# Reading a nanobody's interface with a DUF1801 protein

A lone arginine stands among the acidic and hydrophobic residues of our site, a patch of helices and loops on a DUF1801 domain-containing protein from unclassified Roseateles. What should a nanobody bring to such a surface?

Target: MILTAAKTPDEYIACHRAGSWQRVYAEALRAVVHESAPQLEERLKWGHLVYFNAADEPVLLIRIEPQRLLFGFWQGQRLRHIEPQLRPGGKYQMATLELREGTVLDRAEMLQLVAEAAELGWDQG

Starting nanobody: QVQLQESGGGLVQAGGSLRLTCALSERPRSINAVGWFRQPPGKEREFVASLRLKDGGTHYTDSVKGRFTISRDNAENTLYLQMNSLKTEDTAVYYCAAGVLVGSTTPGDYFYWGQGTQVTVSS

The predicted pose of the binder on its target:
């Protein structure tokens, strides 16, 4: 489902069918981010969820697509020791975890991934 | 969508046994963990046991280890909790739950819940 009218993070999630696998995964990751890095600010930006640090720098994103869900990190290349499936790409040190229906998510790994992402800041490279 | 229904609760004397059953209406591929939680009288819902669907790995809260066994049948849409050597502190409403994160003991990480079945253990 393509979300074109949402104005808030809650509306972004709510525009996807309840119980669809993408929405279920997105809600699970949203909860992980809130638990692991409550200092990050969740916004709807560039058409999807983006989480910003206190310096107003983007840290990570959650983007729902018709066939996949993206969990992307602006410093993601520095996080591949936690999650080797992060795929480098884009500017900066970005890397993205692509989720498909049936991808197994480990809670402890996801919490660690987000906590370390939140501490990296852009000035640390 | 996914609906969970518990059964098998009831009144049992301490030292007795009870088997809880959870029927899942379907199991989409996104469900990776199933488990049992309980809510004792006047307390918050707490973790009891979980099972990882892909490899069968199990985890138990310390107070039930050796007494409770989580399992599923070969029909694949039924989850069980075998409760042996029951104690009065096991009295609670027992809930079946399902989620996408493996390794969680936190109710908030489970998105599908049954309505609960009462287990009362008398002395």
């Amino acid at each position: 489902m393509i979300l074109t009218a949402a104005k808030t993070p809650d509306e972004y999630i709510a525009c996807h069918r309840a119980g669809s696998w993408q929405r279920v995964y997105a809600e699970a990751l949203r909860a992980v981010v809130h638990e692991s890095a409550p200092q990050l600010e969740e916004r709807l930006k560039w058409g999807h969820l983006v989480y910003f640090n206190a310096a107003d720098e983007p840290v990570l994103l959650i983007r729902i697509e018709p066939q996949r869900l993206l969990f992307g990190f602006w410093q993601g290349q520095r996080l591949r020791h936690i999650e080797p499936q992060l795929r480098p790409g884009g500017k900066y040190q970005m890397a993205t975890l692509e989720l498909r229906e049936g991808t197994v998510l480990d809670r402890a790994e996801m919490l660690q991934l987000v906590a370390e992402a939140a501490e990296l800041g852009w000035d640390q490279g | 969508q996914v609906q969970l229904q518990e059964s098998g609760g009831g009144l049992v004397q301490a030292g007795g046994s009870l088997r809880l059953t959870c029927a899942l209406s379907e199991r989409p591929r996104s469900i990776n963990a199933v488990g049992w939680f309980r809510q004792p009288p006047g307390k918050e819902r707490e973790f009891v046991a979980s099972l990882r669907l892909k490899d069968g790995g199990t985890h138990y809260t310390d107070s039930v280890k050796g007494r409770f066994t989580i399992s599923r049948d070969n029909a694949e849409n039924t989850l069980y909790l075998q409760m042996n050597s029951l104690k009065t502190e096991d009295t609670a409403v027992y809930y079946c739950a399902a989620g996408v994160l493996v390794g969680s003991t936190t109710p908030g990480d489970y998105f599908y819940w049954g309505q609960g079945t009462q287990v009362t253990v008398s002395s």

All structures and effects on binding here are computed, not measured. Numbering runs sequentially along each chain, without an antibody scheme.

At the start, the binder's CDR3 pairs its backbone with target L105 and R107, while CDR1 lies against target Y25 and the loop from E101 to V104. Each design is made from the best so far, which we call the parent.

## 1. R29->K

Where does R29->K stand relative to the parent on binding?

Prediction: About level, so the parent stays.

In CDR1, arginine rests against target E101 and hydrogen-bonds to its backbone. Lysine keeps the charge and the contact but drops the bond, which seems to matter little.

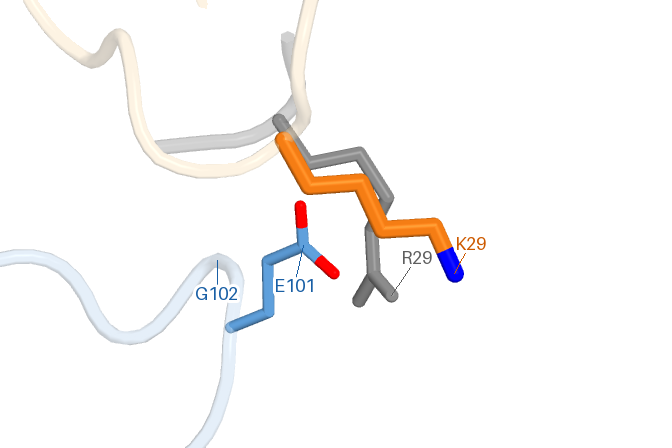
R29->K beside target E101 and G102, with the old side chain gray, the new one orange and target residues blue. Throughout, dashed lines are the polar contacts of just the one model drawn; the text goes by what most predictions agree on, which may be fewer bonds.

## 2. N32->Q + G103->P + S104->G + D109->R

Does N32->Q + G103->P + S104->G + D109->R leave binding intact?

Prediction: No, it impairs binding severely.

In the parent, N32 bonds to the backbone of target T103, and D109 forms a salt bridge with target R107. The variant cannot be placed reliably. Reversing a charge or stiffening CDR3 with proline could be responsible, but neither is tested alone.

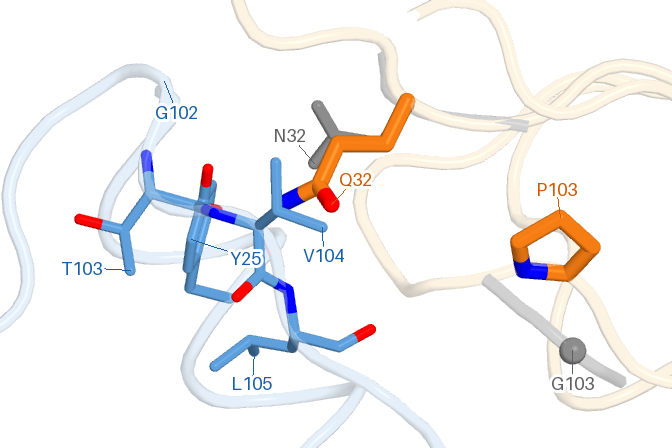
N32->Q and G103->P, laid onto the parent's pose, near target Y25 and G102 through L105.

## 3. V102->N

How does V102->N stack up against the parent on binding?

Prediction: Far behind it.

This CDR3 valine sits against target V104 and D106 while its backbone pairs with L105 and R107. With asparagine, no dependable pose emerges. A polar side chain presumably supports that pairing less well than valine, which favors an extended backbone.

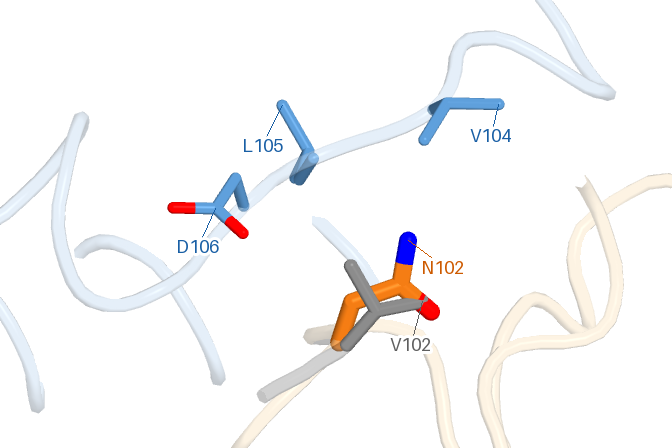
V102->N beside target V104, L105 and D106.

## 4. V102->Y

Would V102->Y tighten or loosen the grip on the target?

Prediction: Loosen it greatly.

Tyrosine offers plenty of surface, yet the binder again has no convincing placement. Taken with asparagine, this suggests that the spot beside target V104 needs something both compact and nonpolar.

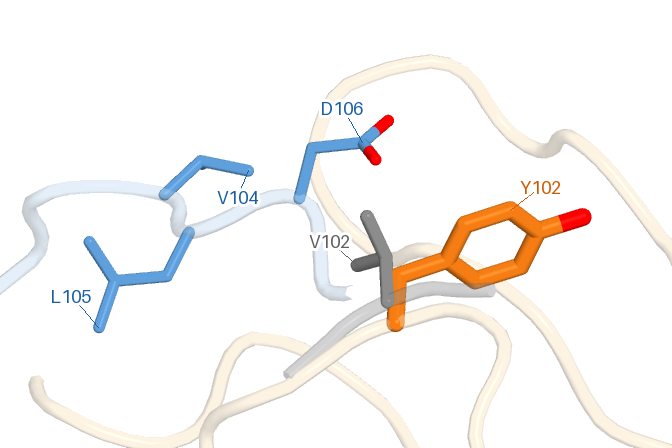
V102->Y beside target V104, L105 and D106.

## 5. R29->L

Does R29->L reduce how well the binder holds on?

Prediction: No, the hold becomes firmer, and this design becomes the parent.

Leucine still leans on target E101, without arginine's charge or hydrogen bond. Neither appears necessary here, though the contacts do not explain the gain.

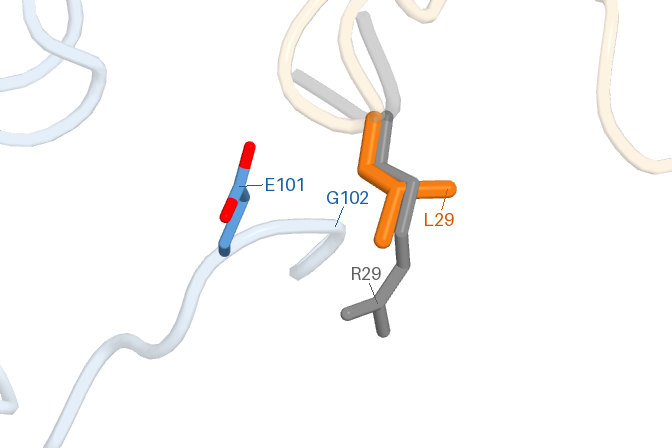
R29->L beside target E101 and G102.

## 6. S30->Y

Where does S30->Y place the binder relative to the parent?

Prediction: Far ahead, and Y30 is carried forward.

Serine in this CDR1 position meets only target Y25. Tyrosine reaches W21, V24, Y25 and E101, and hydrogen-bonds to the backbone of G19. Its ring probably covers a hydrophobic patch that serine leaves open, with a hydroxyl available at the polar edge.

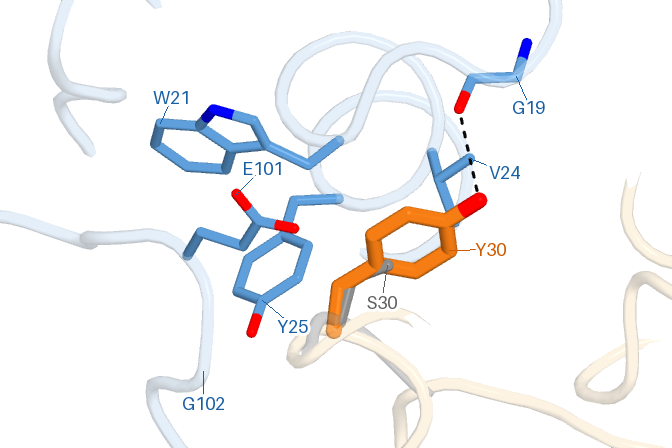
S30->Y among target G19, W21, V24, Y25 and E101.

## 7. F111->N

Does F111->N leave binding intact?

Prediction: Yes, essentially untouched, and the parent stays.

The CDR3 phenylalanine lies along target V24, E27 and A28, whereas asparagine keeps only V24. Evidently an aromatic ring can touch a helix and still contribute little.

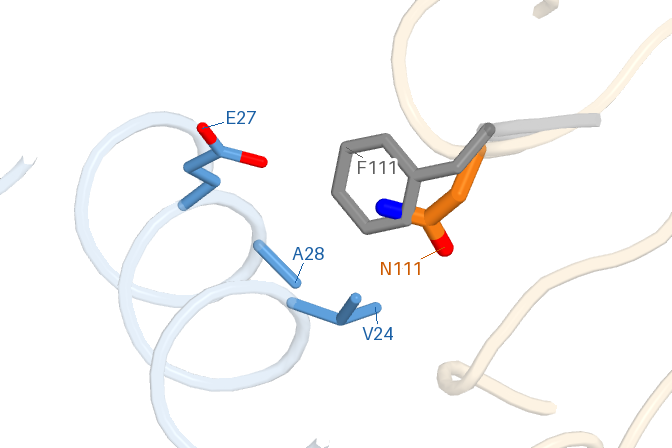
F111->N beside target V24, E27 and A28.

## 8. L29->R + Y30->S + T106->R + F111->Q

How does L29->R + Y30->S + T106->R + F111->Q compare with the parent?

Prediction: It falls behind.

Binder R106 gains a salt bridge to target E35, but S30 retreats to target Y25 and Q111 keeps only V24. Undoing both earlier gains is the likely cost, although this design cannot apportion it.

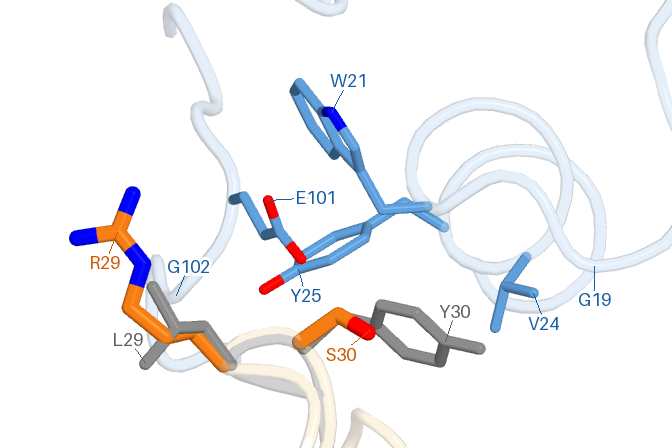
Y30->S and L29->R near target G19, W21, V24, Y25 and E101.

## 9. T106->R

Would T106->R alone tighten or loosen the grip?

Prediction: Neither, likely, so the parent stays.

In CDR3, threonine hydrogen-bonds to target R107. Arginine trades that bond for a salt bridge with target E35 and contact with both residues, bringing two positive charges together. Gain and penalty may cancel.

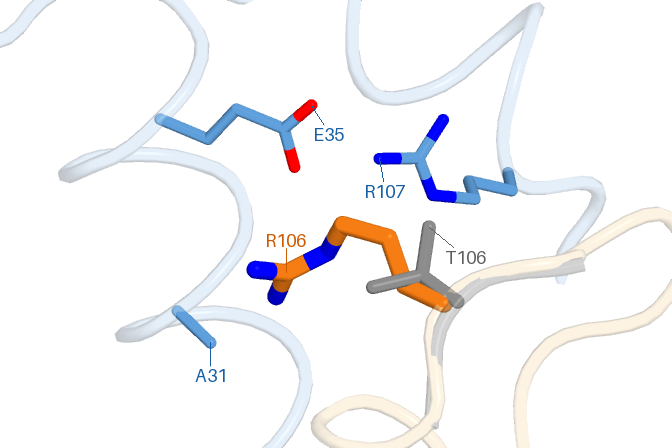
T106->R near target A31, E35 and R107.

## 10. L29->V + S104->L + F111->L + Y112->F

Does L29->V + S104->L + F111->L + Y112->F weaken the binder's hold?

Prediction: Yes, the hold is greatly reduced.

Binder position 104 moves from target R107 to A108, and L111 retains only target A28. Meanwhile V29 adds target G102, and F112 settles against V24. These modest shifts do not explain so large a loss.

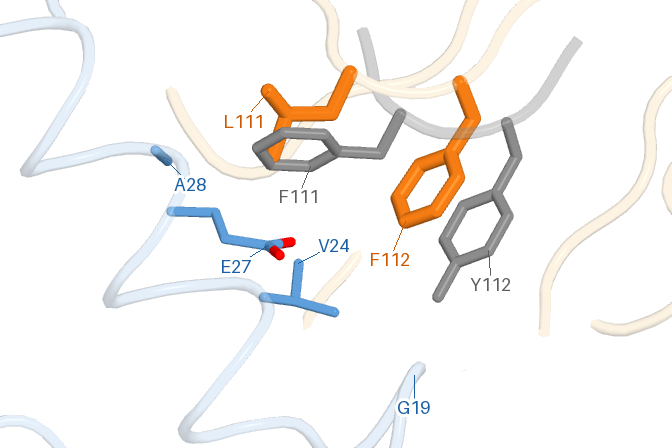
F111->L and Y112->F near target G19, V24, E27 and A28.

## 11. L101->F

Where does L101->F stand against the parent on binding?

Prediction: Behind it.

The CDR3 leucine nestles against target L105 and R107. Phenylalanine keeps both and adds the target's A28, L29, V32 and M110. Touching more need not mean fitting better: the rigid ring may crowd this hydrophobic recess.

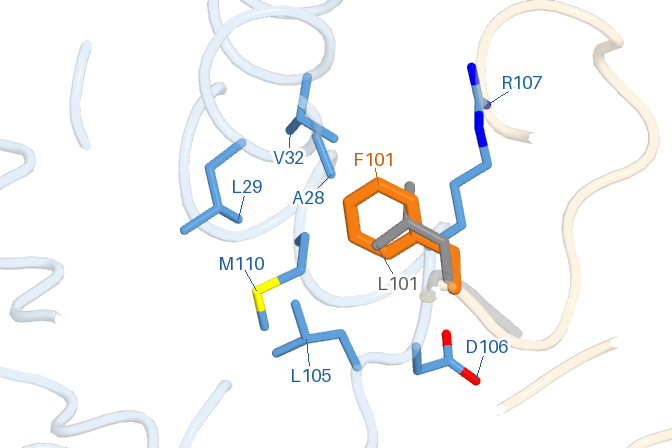
L101->F among target A28, L29, V32, L105, R107 and M110.

## 12. V34->M + K54->N + T106->R + F111->N

Does V34->M + K54->N + T106->R + F111->N preserve binding?

Prediction: Yes, and it improves it, so all four enter the parent.

Binder R106 bridges to target E35, and the unchanged R52 in CDR2 gains a salt bridge with target D106. Binder positions 54 and 32 lose their bonds to the target backbone, N111 only grazes V24, and M34 makes no lasting contact. The new bridges may help, but T106->R and F111->N are each neutral alone, so the credit stays with the combination.

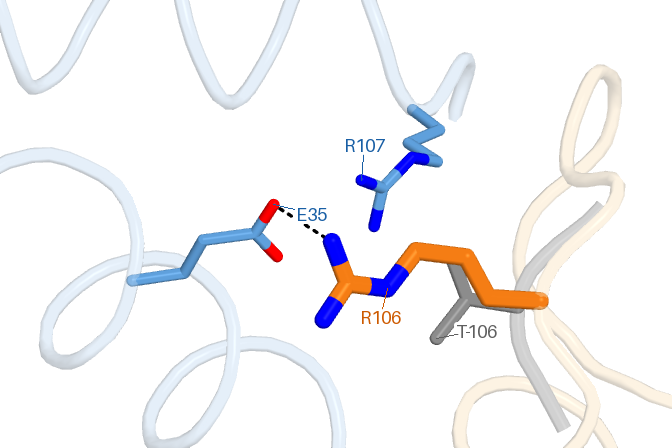
T106->R beside target E35 and R107.

## 13. L29->R

How does L29->R stack up against this parent?

Prediction: Roughly level, and leucine stays.

Arginine recovers its hydrogen bond to the backbone of target E101. Leucine's earlier advantage does not show here, so it seems to depend on the surrounding sequence.

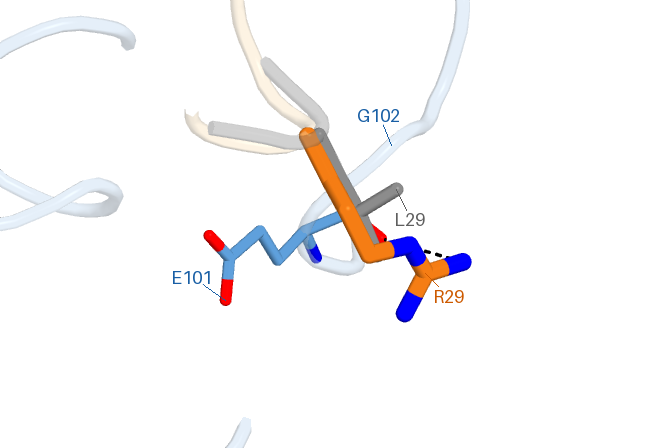
L29->R beside target E101 and G102.

## 14. Y30->N

Would Y30->N make the grip tighter or looser?

Prediction: Much looser.

Asparagine keeps target W21 but gives up V24, Y25 and the bond to G19. Binder N32 picks up hydrogen bonds nearby without making up the difference, which supports a central role for tyrosine's ring and reach.

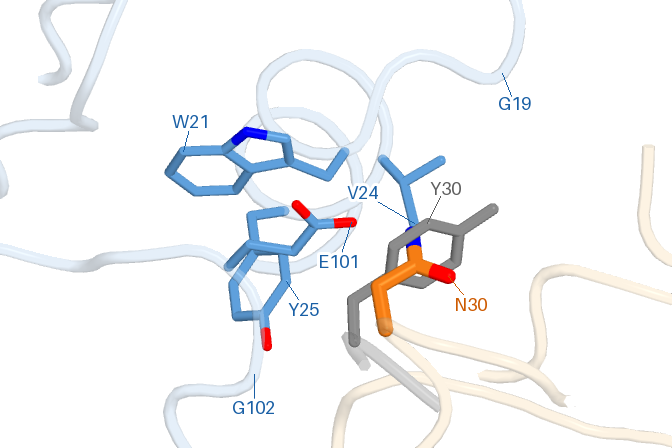
Y30->N among target G19, W21, V24 and Y25.

## 15. P28->A + N32->D + S104->N + D109->E

Does P28->A + N32->D + S104->N + D109->E reduce the hold on the target?

Prediction: Yes, sharply.

The pose shifts. Binder E109 lacks aspartate's salt bridge to target R107, the other new residues find no stable partner, and Y30 loses its bond to target G19. Even mild-looking substitutions can together disturb contacts elsewhere.

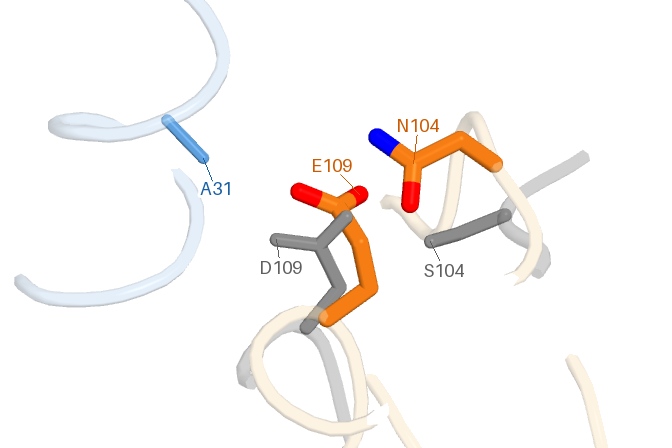
D109->E and S104->N near target A31, with the parent laid onto the new pose.

## 16. L101->W + V102->F + D109->Y + Y112->T

Where does L101->W + V102->F + D109->Y + Y112->T stand relative to the parent?

Prediction: Far behind.

Large rings replace the CDR3 residues that hold the target from V104 to R107, and no trustworthy pose results. Crowding would fit designs 4 and 11, though removing the salt bridge to target R107 may also matter.

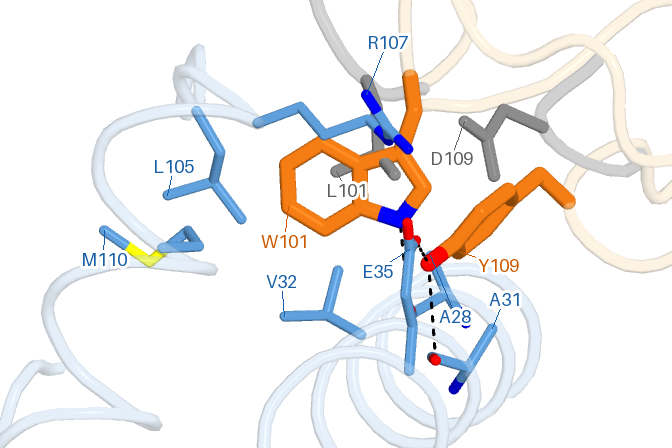
L101->W and D109->Y near target V32, E35, L105 and R107.

## 17. Y30->M + R106->D + N111->Y + Y112->N

Does Y30->M + R106->D + N111->Y + Y112->N leave binding intact?

Prediction: No, it impairs binding badly.

Methionine retains target W21 and V24 but loses Y25 and the G19 bond. Binder D106 puts a negative charge beside target E35, where arginine formed a salt bridge. Both are plausible costs, and neither is isolated.

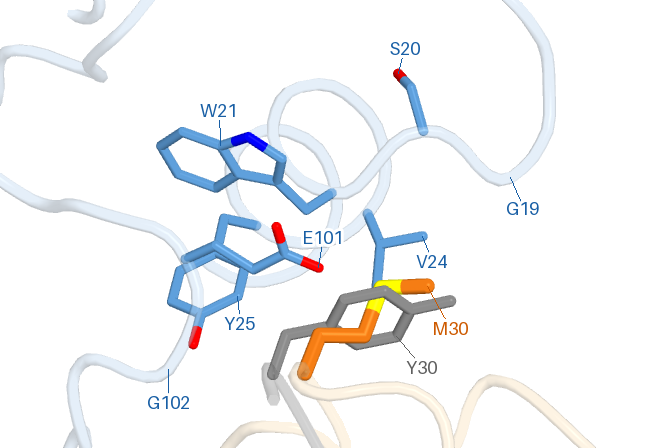
Y30->M among target G19, W21, V24 and Y25.

## 18. L29->H + N32->G + R52->H + L101->M

How does L29->H + N32->G + R52->H + L101->M measure up to the parent?

Prediction: It comes out behind.

Binder M101 spreads onto the target's A28 and L29, but H52 loses the bridge to target D106, and Y30 its bond to G19. Those polar losses may outweigh the added packing.

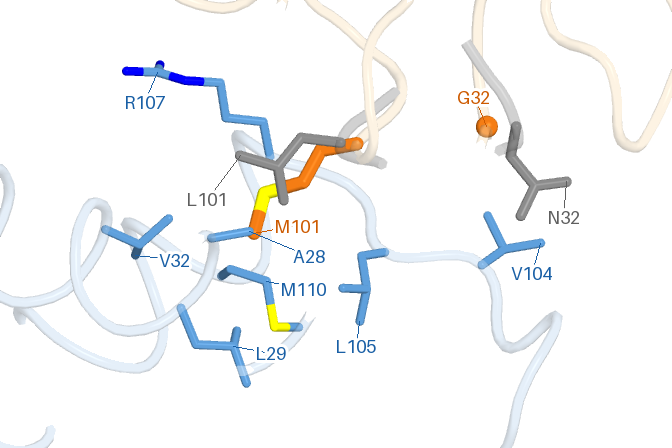
L101->M and N32->G near target A28, L29, V32, V104, L105 and R107.

## What does this target want?

The best overall is design 12, predicted to bind far better than the start. It carries R29->L + S30->Y + V34->M + K54->N + T106->R + F111->N.

Final nanobody: QVQLQESGGGLVQAGGSLRLTCALSERPLYINAMGWFRQPPGKEREFVASLRLNDGGTHYTDSVKGRFTISRDNAENTLYLQMNSLKTEDTAVYYCAAGVLVGSTRPGDYNYWGQGTQVTVSS

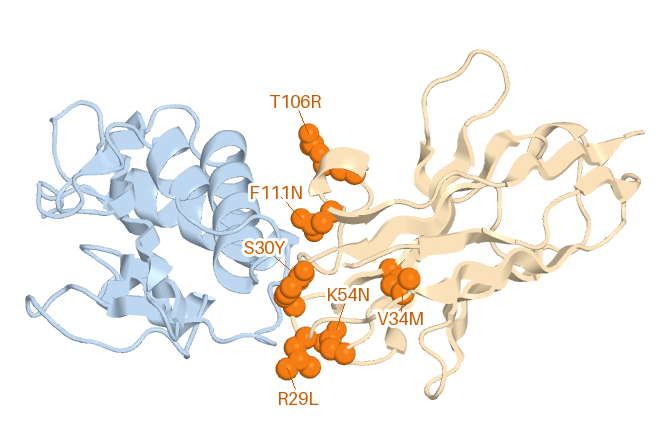
The final complex, with the target pale blue, the binder pale orange and side chains that differ from the start as orange spheres.

The predictions favor two anchors. One is tyrosine at binder position 30, covering target W21, V24 and Y25 and bonding to G19. The other is a pair of aliphatic residues in CDR3: leucine at 101 against target V32 and L105, and valine at 102, its backbone paired with target L105 and R107.

Around them, the favored design matches charges, setting binder R52 against target D106, binder D109 against target R107 and binder R106 against target E35, although none of these bridges is shown to help alone. Binder positions 29 and 111 are more forgiving, the first taking leucine or arginine and the second phenylalanine or asparagine.

The predictions argue against trading away the binder's Y30, putting rings at 101 or 102, or making 102 polar. Designs that break the salt bridges also fare worse, though always with other substitutions present.